# Fitting a minibinder to the helical face of an RTP1_C1 domain

How do you grip a surface that is largely greasy but has polar and charged groups scattered through it? That is the problem posed by this helical site on an RTP1_C1 domain-containing protein from Spirurina. A binder has to cover the nonpolar side chains while leaving the polar ones either water or a partner. Nothing here has been tested at the bench: the structures and all effects on binding come from computation.

Target sequence: MSWLGELLEQNSSDPRERLELGQQLLSQLQISRLPSDSTLLNDFCDLVVQWLSGSNYKVALLAVEIIDVAIEVSGDVVSPYLMDRATALVERLGDSKQSVREAMVQLIAALANTPHCSPQVLYMSSDIAFQFISVKTGQLLAMNLLGK

Starting binder, 71 residues: MDIVEELLKFMSEDIGIITEEEAKEMLKEFEENGISPEEAIEILKKPIKEAIVKNPSLLKKLYEFMMSIMQ

The predicted pose of the binder on its target:
């Protein structure tokens, strides 16, 4: 069994165990490329998206860091699998935690520049930004323009 | 119209899909025709989205604009 398969089997719902596992994943990514096995790559992407979508922002930020390193070290192998989950990734731009939103902006910008990014992903990502802009426009017009 | 003016400025200064003169004329036309800020945003988003498909690096600039107005 590969190093990735062994680590993925240790996935847990406990945030403390996720933080510990995530550090092990990061350590391995620094010294090993992701295997090209489609089952393992799908399981890897499912794990990091699961962590991103959870309520613990430290686990979510660690998932972003794992994805960042995975793109840096094995982007040619992993990027198509990340693109299969683009909707879930783009939805994290709406996270309640500002640090998660900022990290996701950088991650999606990096993915947008890969050859695997489709026009549909770019349209969807742009639409989410415009949803926020439209909501803010209504708020600013209503009462929150003090100081203008 | 403050956000609409900022969006037109973003279009001219940051992503360069219209000139500064075109941005001023579009703002004037929106005001003269009674176009609401929300409607103006719907009109302006189409050329921006098309530009991003042609140059994906512009997506980051759009998000930076979004975050600047969310503050």
């Amino acid at each position: 069994m590969s190093w990735l398969g062994e680590l993925l089997e240790q996935n847990s719902s406990d945030p403390r165990e996720r933080l510990e596992l995530g550090q092990q994943l990061l350590s391995q990514l620094q010294i090993s490329r992701l295997p090209s096995d489609s089952t393992l790559l799908n399981d890897f992407c499912d794990l990091v998206v699961q962590w991103l979508s959870g309520s613990n922002y430290k686990v979510a930020l660690l998932a972003v860091e794992i994805i960042d390193v995975a793109i840096e070290v094995s982007g040619d192998v992993v990027s198509p699998y990340l693109m299969d989950r683009a909707t879930a990734l783009v939805e994290r731009l709406g996270d309640s935690k500002q640090s998660v939103r900022e990290a996701m902006v950088q991650l999606i910008a990096a993915l947008a520049n890969t050859p695997h990014c489709s026009p549909q992903v770019l349209y969807m990502s742009s639409d989410i930004a415009f949803q926020f802009i439209s909501v803010k426009t209504g708020q600013l017009l209503a009462m929150n323009l003090l100081g203008k | 119209m403050d956000i609409v003016e900022e969006l037109l400025k973003f279009m001219s200064e940051d992503i360069g899909i219209i000139t500064e003169e075109e941005a001023k004329e579009m703002l004037k036309e929106f005001e003269e025709n009674g176009i609401s800020p929300e409607e103006a945003i719907e009109i302006l988003k189409k050329p921006i989205k098309e530009a991003i498909v042609k140059n994906p690096s512009l997506l980051k600039k759009l998000y930076e604009f979004m975050m600047s107005i969310m503050q």

The binder lays helices 3 and 4 across the site, with some help from helix 1. Below, residues numbered up to 71 are the binder's, and those from 93 upward are the target's. Each round modifies the working design, meaning the best one so far, and is judged against it.

## Helix 4 and its neighbor on helix 1

Round 1 changes Met70 to Phe, and the predicted interaction with the target roughly matches that of the working design. Met70 lies against the target's Phe132 and Lys136, whereas the ring reaches only Phe132. Covering that aromatic neighbor seems possible with either side chain, and Met70 stays.

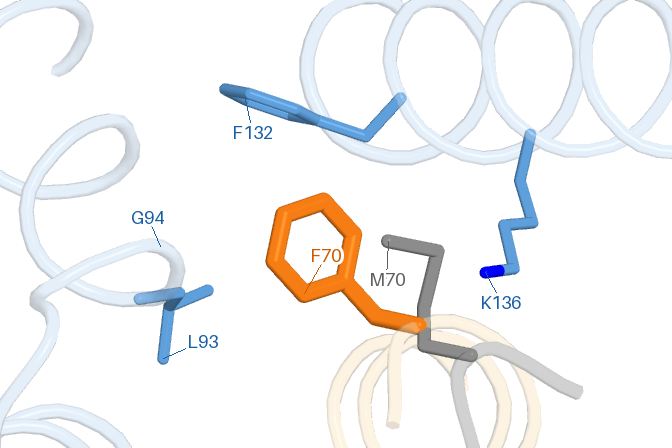
Met70 to Phe beside target Leu93, Phe132 and Lys136, with the old side chain gray, the new one orange and target residues blue. Dashes in these pictures mark polar contacts in a single prediction; the text goes by what most predictions agree on, which may be fewer bonds.

In round 2, Leu59 to Glu, taken on its own, appears to disfavor predicted binding strongly. Leu59 rests on the target's Ser125. Glutamate hydrogen-bonds to that serine and to the backbone of Ser126, and touches Ala112, but packing is lost elsewhere. The new bonds probably cannot repay the cost of pulling a charge out of water, so leucine remains.

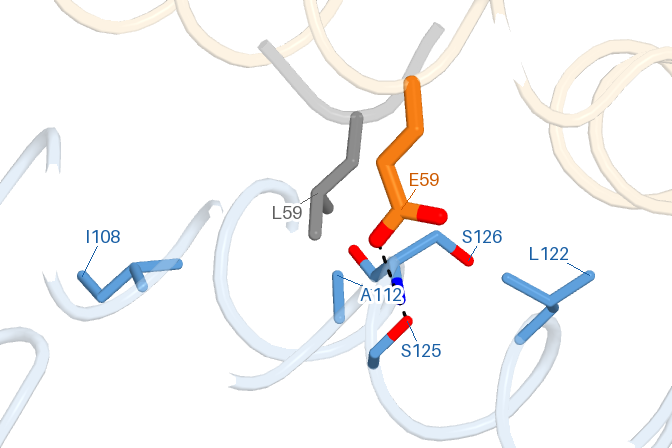
Leu59 to Glu, with target Ala112, Ser125 and Ser126.

Round 3 pairs Ile3 to Leu with Phe65 to Met, and versus the working design the result is predicted to bind worse. Leu3, on helix 1, covers the same target residues as isoleucine: Lys136, Thr137 and Leu140. Met65 only grazes the target's Ile133, which the ring had covered. That loss is a plausible cause, though this round cannot separate the changes. Both are dropped.

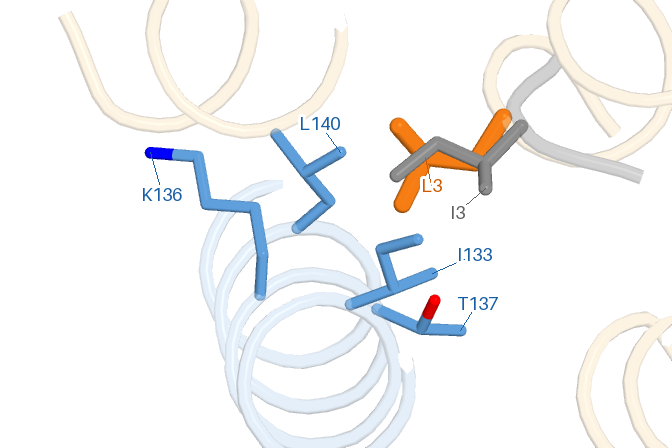
Ile3 to Leu, with target Lys136, Thr137 and Leu140.

## Around the turn between helices 3 and 4

In round 4, Ile52 to Val, applied to this binder, yields a tighter binder in the model. Both residues sit against the target's Leu122. With valine, binder Ile41 also reaches Phe130 and Leu59 reaches Ile108, although Lys60 gives up its hydrogen bond to Gln106. Removing one carbon may let the helices settle more snugly. Val52 joins the working design.

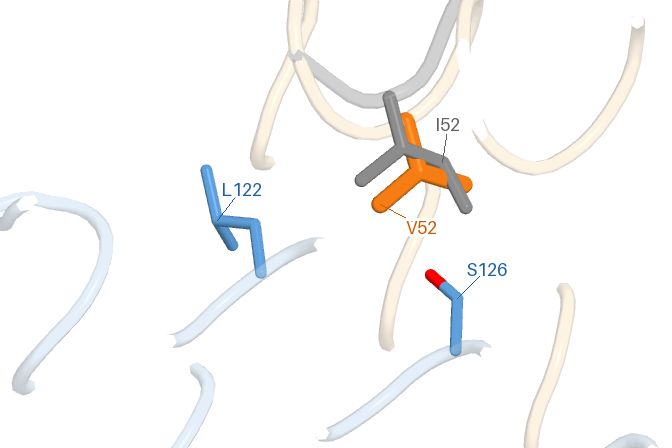
Ile52 to Val, with target Leu122 and Ser126.

Round 5 brings Lys60 to Val, and the modelled interaction is stronger than that of the working design. The lysine, by now only brushing the target's Gln106, gives way to a valine that rests on Val105. A compact nonpolar group likely suits this spot better than a long, flexible chain with no firm partner. Val60 is carried forward.

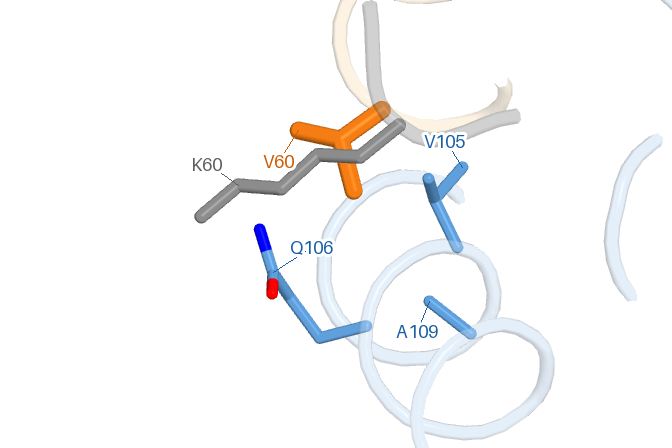
Lys60 to Val, with target Val105, Gln106 and Ala109.

Round 6 combines Pro56 to His and Leu62 to Met, which together appear to disfavor predicted binding. Pro56 touches the target's Ala112 and Leu122, while histidine keeps only Leu122. Met62 retains leucine's contacts with Ser126, Ala129 and Phe130. Losing proline's rigidity at the start of helix 4 could matter, as could methionine's flexibility. Neither is kept.

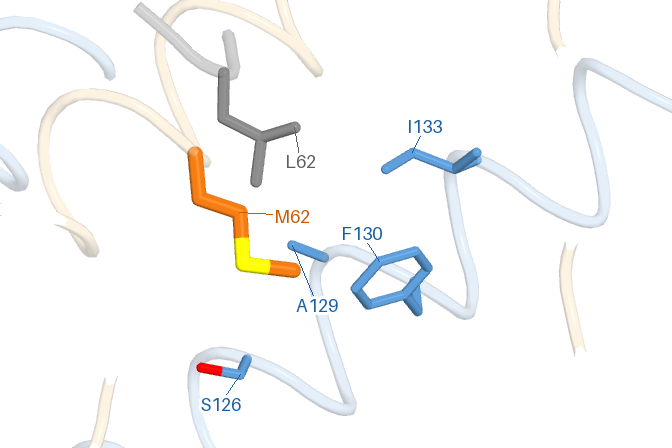
Leu62 to Met, with target Ser126, Ala129 and Phe130.

Round 7 tries Val60 to Tyr, which is expected to bind worse than the working design. Tyrosine meets the target's Val105 just as valine does, so the contacts leave the drop unexplained. Still, the extra bulk finds no additional partner, and Val60 stays.

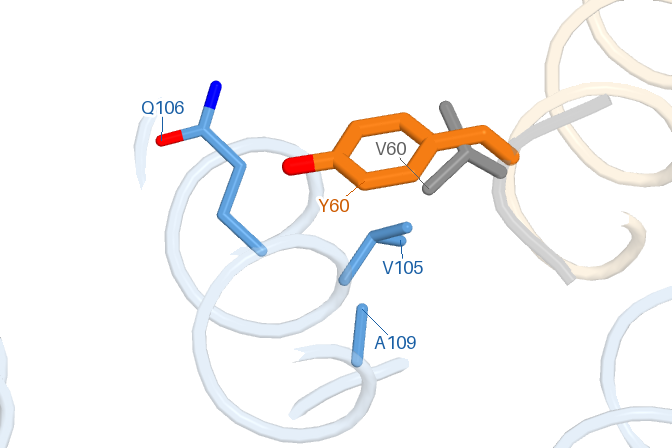
Val60 to Tyr, with target Val105, Gln106 and Ala109.

## The middle of the site

In round 8, Lys45 to Met and Tyr63 to Phe, applied together, yield a much looser binder in the model. Met45 lies on the target's Phe130, as lysine did. Tyr63 nestles against Leu93, Val105 and Ala129 and hydrogen-bonds to the backbone of Ser125 and Ala129. Phenylalanine keeps that packing and adds Ile108 and Ser125, but has no hydroxyl for those bonds. Their loss is a reasonable suspect, though Met45 may contribute. The pair is discarded.

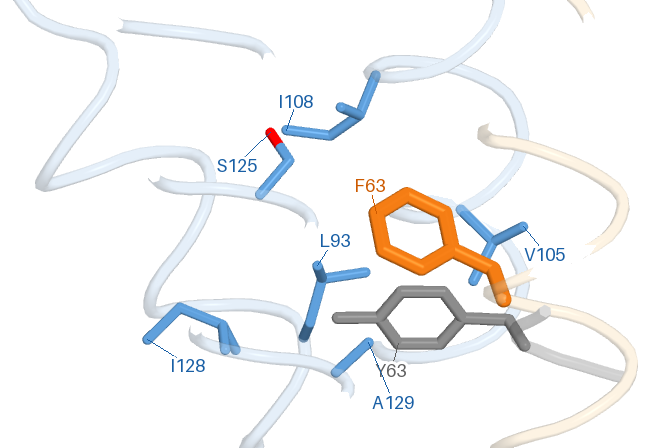
Tyr63 to Phe, with target Leu93, Val105, Ser125 and Ala129.

Round 9 makes Lys49 to Met and Ser68 to Arg, giving a predicted interaction about equal to that of the working design. Met49 keeps contact with the target's Tyr123 and Ser126 and touches Asp127 and Phe130, but cannot form lysine's salt bridge to Asp127. Binder Lys45 takes over that bridge, which may compensate. Neither residue at 68 holds a lasting contact with the target. The working design is unchanged.

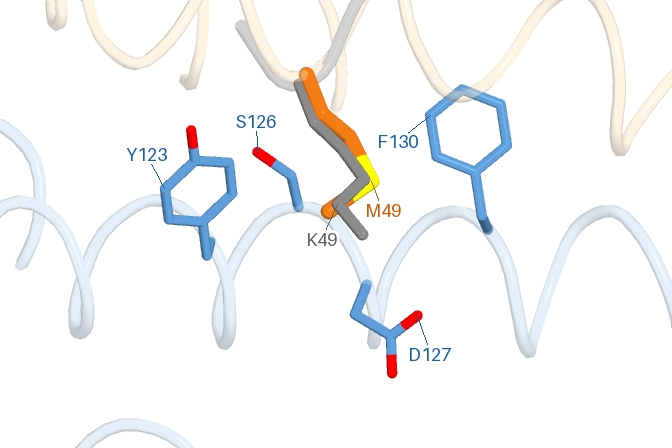
Lys49 to Met, with target Tyr123, Ser126, Asp127 and Phe130.

In round 10, Tyr63 to Glu alone appears to weaken predicted binding severely. Glutamate still touches the target's Leu93 and Val105, but loses the packing on Ala129 and both backbone hydrogen bonds. A carboxylate normally cannot donate a hydrogen bond as tyrosine does, and it is probably costly to bury among these nonpolar neighbors. Tyr63 stays.

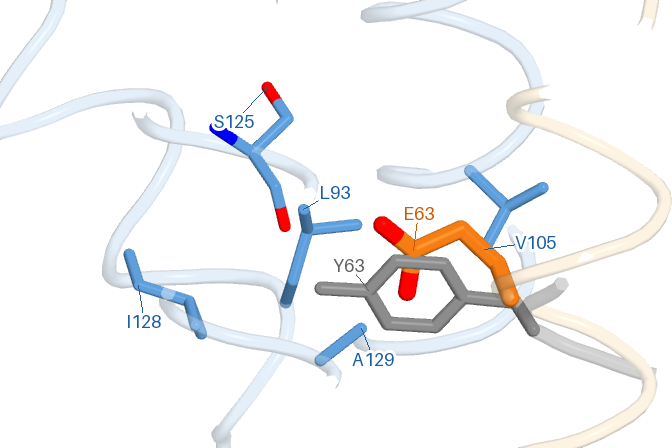
Tyr63 to Glu, with target Leu93, Val105, Ser125 and Ala129.

## The nonpolar stretch from target Leu122 to Leu140

Round 11 tests Ile3 to Ser with Met66 to Trp, and versus the working design the pair is predicted to bind far worse. Ile3 had covered the target's Lys136, Thr137 and Leu140, and Met66 had fitted against Ala129, Phe132 and Ile133. The model cannot place the new binder reliably, so its contacts are unknown. Serine may be too small and polar, tryptophan too bulky, or both. Neither is adopted.

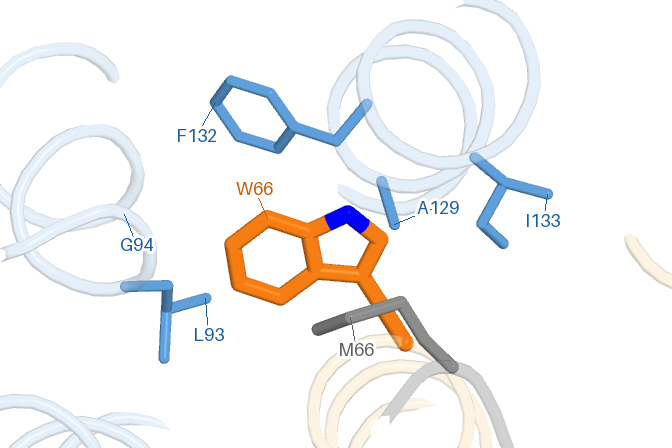
Met66 to Trp, with target Ala129, Phe132 and Ile133.

In round 12, Ile3 to Leu, now applied alone, yields a binder computed to be roughly equivalent to the working design. Leucine again covers the target's Lys136, Thr137 and Leu140, with some packing lost elsewhere. This points toward Phe65 to Met as the trouble in round 3, although the surrounding design has since changed. Ile3 is retained.

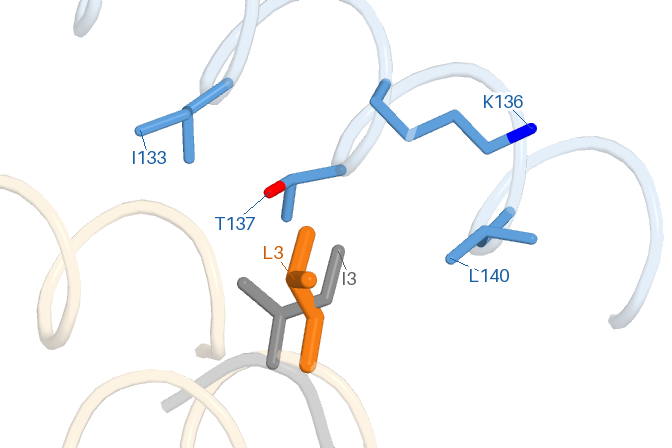
Ile3 to Leu, with target Lys136, Thr137 and Leu140.

Round 13 carries Val52 to Ala and Leu62 to Met, and the predicted interaction is far weaker than that of the working design. No dependable arrangement of the complex emerges. Alanine may be too short to replace valine against the target's Leu122. However, Met62, replacing the leucine over Ser126, Ala129 and Phe130, was also present in round 6, so the blame cannot be assigned. Both are set aside.

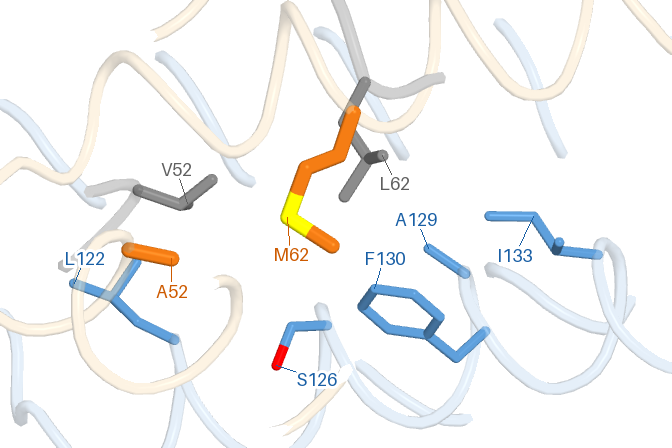
Leu62 to Met and Val52 to Ala, with target Leu122, Ser126, Ala129 and Phe130.

In round 14, Leu7 to Ile and Ile48 to Phe, taken together, appear about neutral for predicted binding. Position 7 leaves the target's Phe130 and only skims Ile133, while Phe48 keeps isoleucine's hold on Phe130 and adds Ser126. Binder Lys45 gains a salt bridge to Asp127, but Ile3 loses Lys136 and Thr137. Gains and losses may simply cancel, and the working design stands.

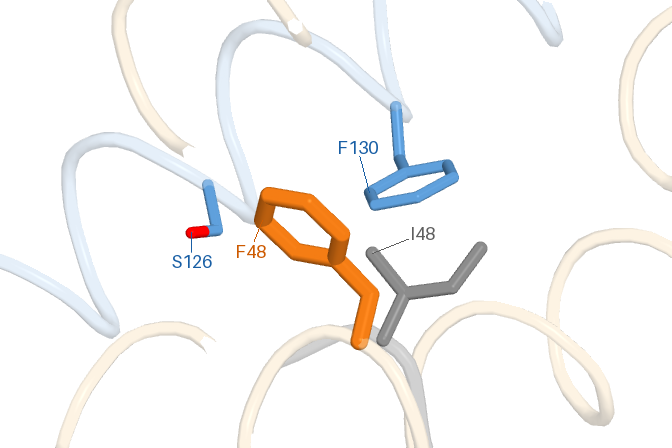
Ile48 to Phe, with target Ser126 and Phe130.

Round 15 takes Phe65 to Tyr, which is expected to bind about as well as the working design. Either ring lies on the target's Ile133, and the added hydroxyl finds no partner on the target. Alongside round 3, this suggests that the ring is the useful part. Phe65 stays.

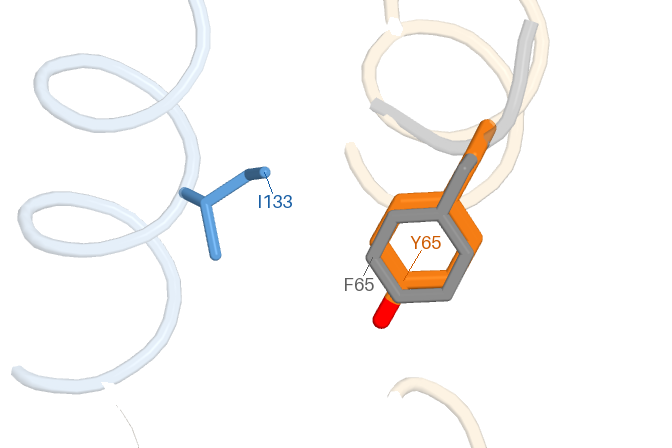
Phe65 to Tyr, with target Ile133.

## The patch at target Ile108 and the rim of the site

In round 16, Leu59 to Phe yields a binder modelled as about equivalent to the working design. Leucine contacts the target's Ile108 and Ser125, and the ring extends this to Leu93, Val105 and Leu122. Meanwhile, binder Tyr63 loses its backbone hydrogen bonds. The extra packing may offset that loss, which would mean those bonds can be traded for something else. Leu59 is kept.

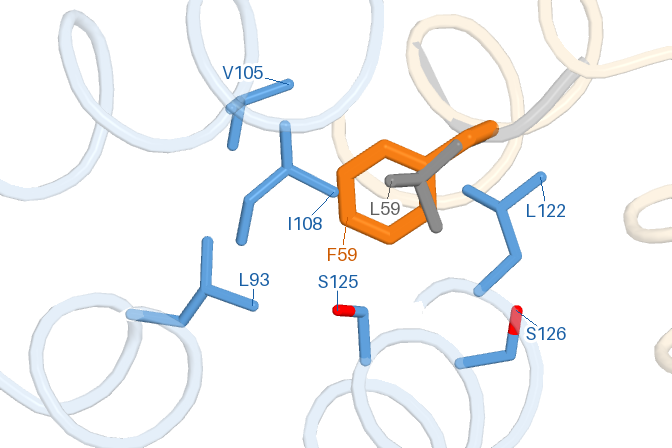
Leu59 to Phe, with target Leu93, Val105, Ile108, Leu122 and Ser125.

Round 17 introduces Glu38 to Leu and Met67 to Glu, and the predicted interaction is far stronger than that of the working design. On helix 3, Glu38 touched only the target's Leu141, whereas leucine also covers Ser134 and Thr137. On helix 4, Met67 lay against the target's Glu102. Glu67 instead touches Gln98 and forms a salt bridge with Arg101, despite the like charge of Glu102 nearby. Each side chain seems better matched to its surroundings, but their shares of the gain are unknown. Both enter the working design.

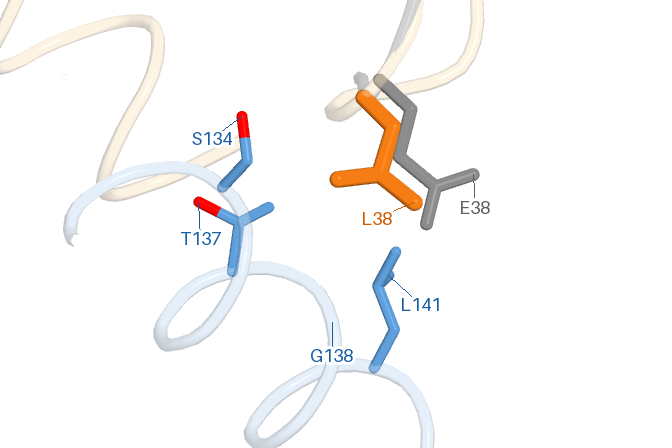
Glu38 to Leu, with target Ser134, Thr137 and Leu141.

In round 18, Leu59 to Arg, by itself, appears to disfavor predicted binding strongly. Leucine now sits against the target's Val105, Ile108 and Ser125, and with arginine the model finds no trustworthy fit. Since glutamate also fares badly here and phenylalanine is tolerated, the likely problem is burying a charge of either sign. Leu59 remains.

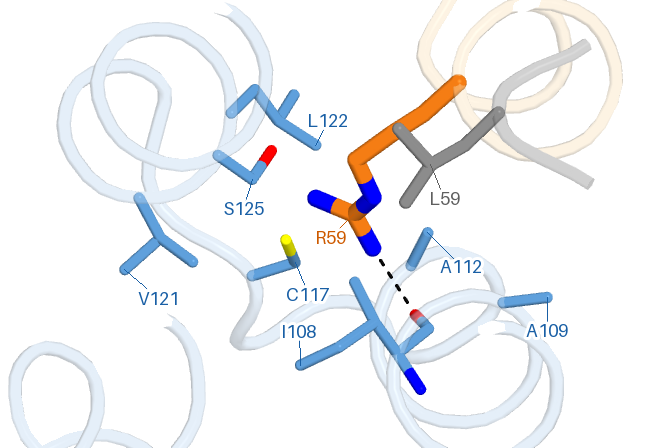
Leu59 to Arg, with target Ile108, Leu122 and Ser125.

## What this surface asks of a binder

The best design overall comes from round 17 and carries Glu38 to Leu, Ile52 to Val, Lys60 to Val and Met67 to Glu. Its interface is modelled with confidence, and it is predicted to bind far better than the starting binder.

Final sequence: MDIVEELLKFMSEDIGIITEEEAKEMLKEFEENGISPLEAIEILKKPIKEAVVKNPSLLVKLYEFMESIMQ

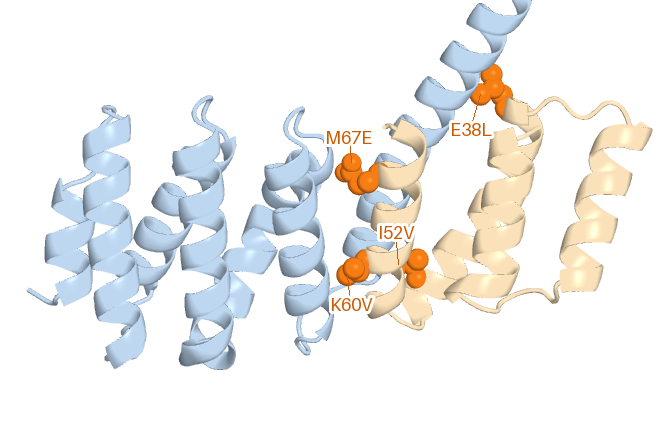
The whole final complex, with the target pale blue, the binder pale orange and side chains that differ from the start as orange spheres.

The predictions favor a nonpolar center, with tyrosine at binder position 63 to pack against the target's Leu93 and Val105 while bonding to its backbone. Position 59 takes leucine or phenylalanine. Valine is preferred to isoleucine at 52 and to lysine or tyrosine at 60. Position 65 seems to want a ring over the target's Ile133, and position 3 accepts isoleucine or leucine. Pro56, Leu62 and Met66 are sensible to keep, though each was replaced only as part of a pair.

Toward the rim, the predictions favor leucine at 38 over the target's Leu141 together with glutamate at 67 beside its Arg101. A binder lysine at 49 or 45 can partner the target's Asp127.

The clearest things to avoid are a charge at 59 and an acid at 63. Extra bulk also brings no predicted gain at 59, 60 or 70, even where it touches more of the target.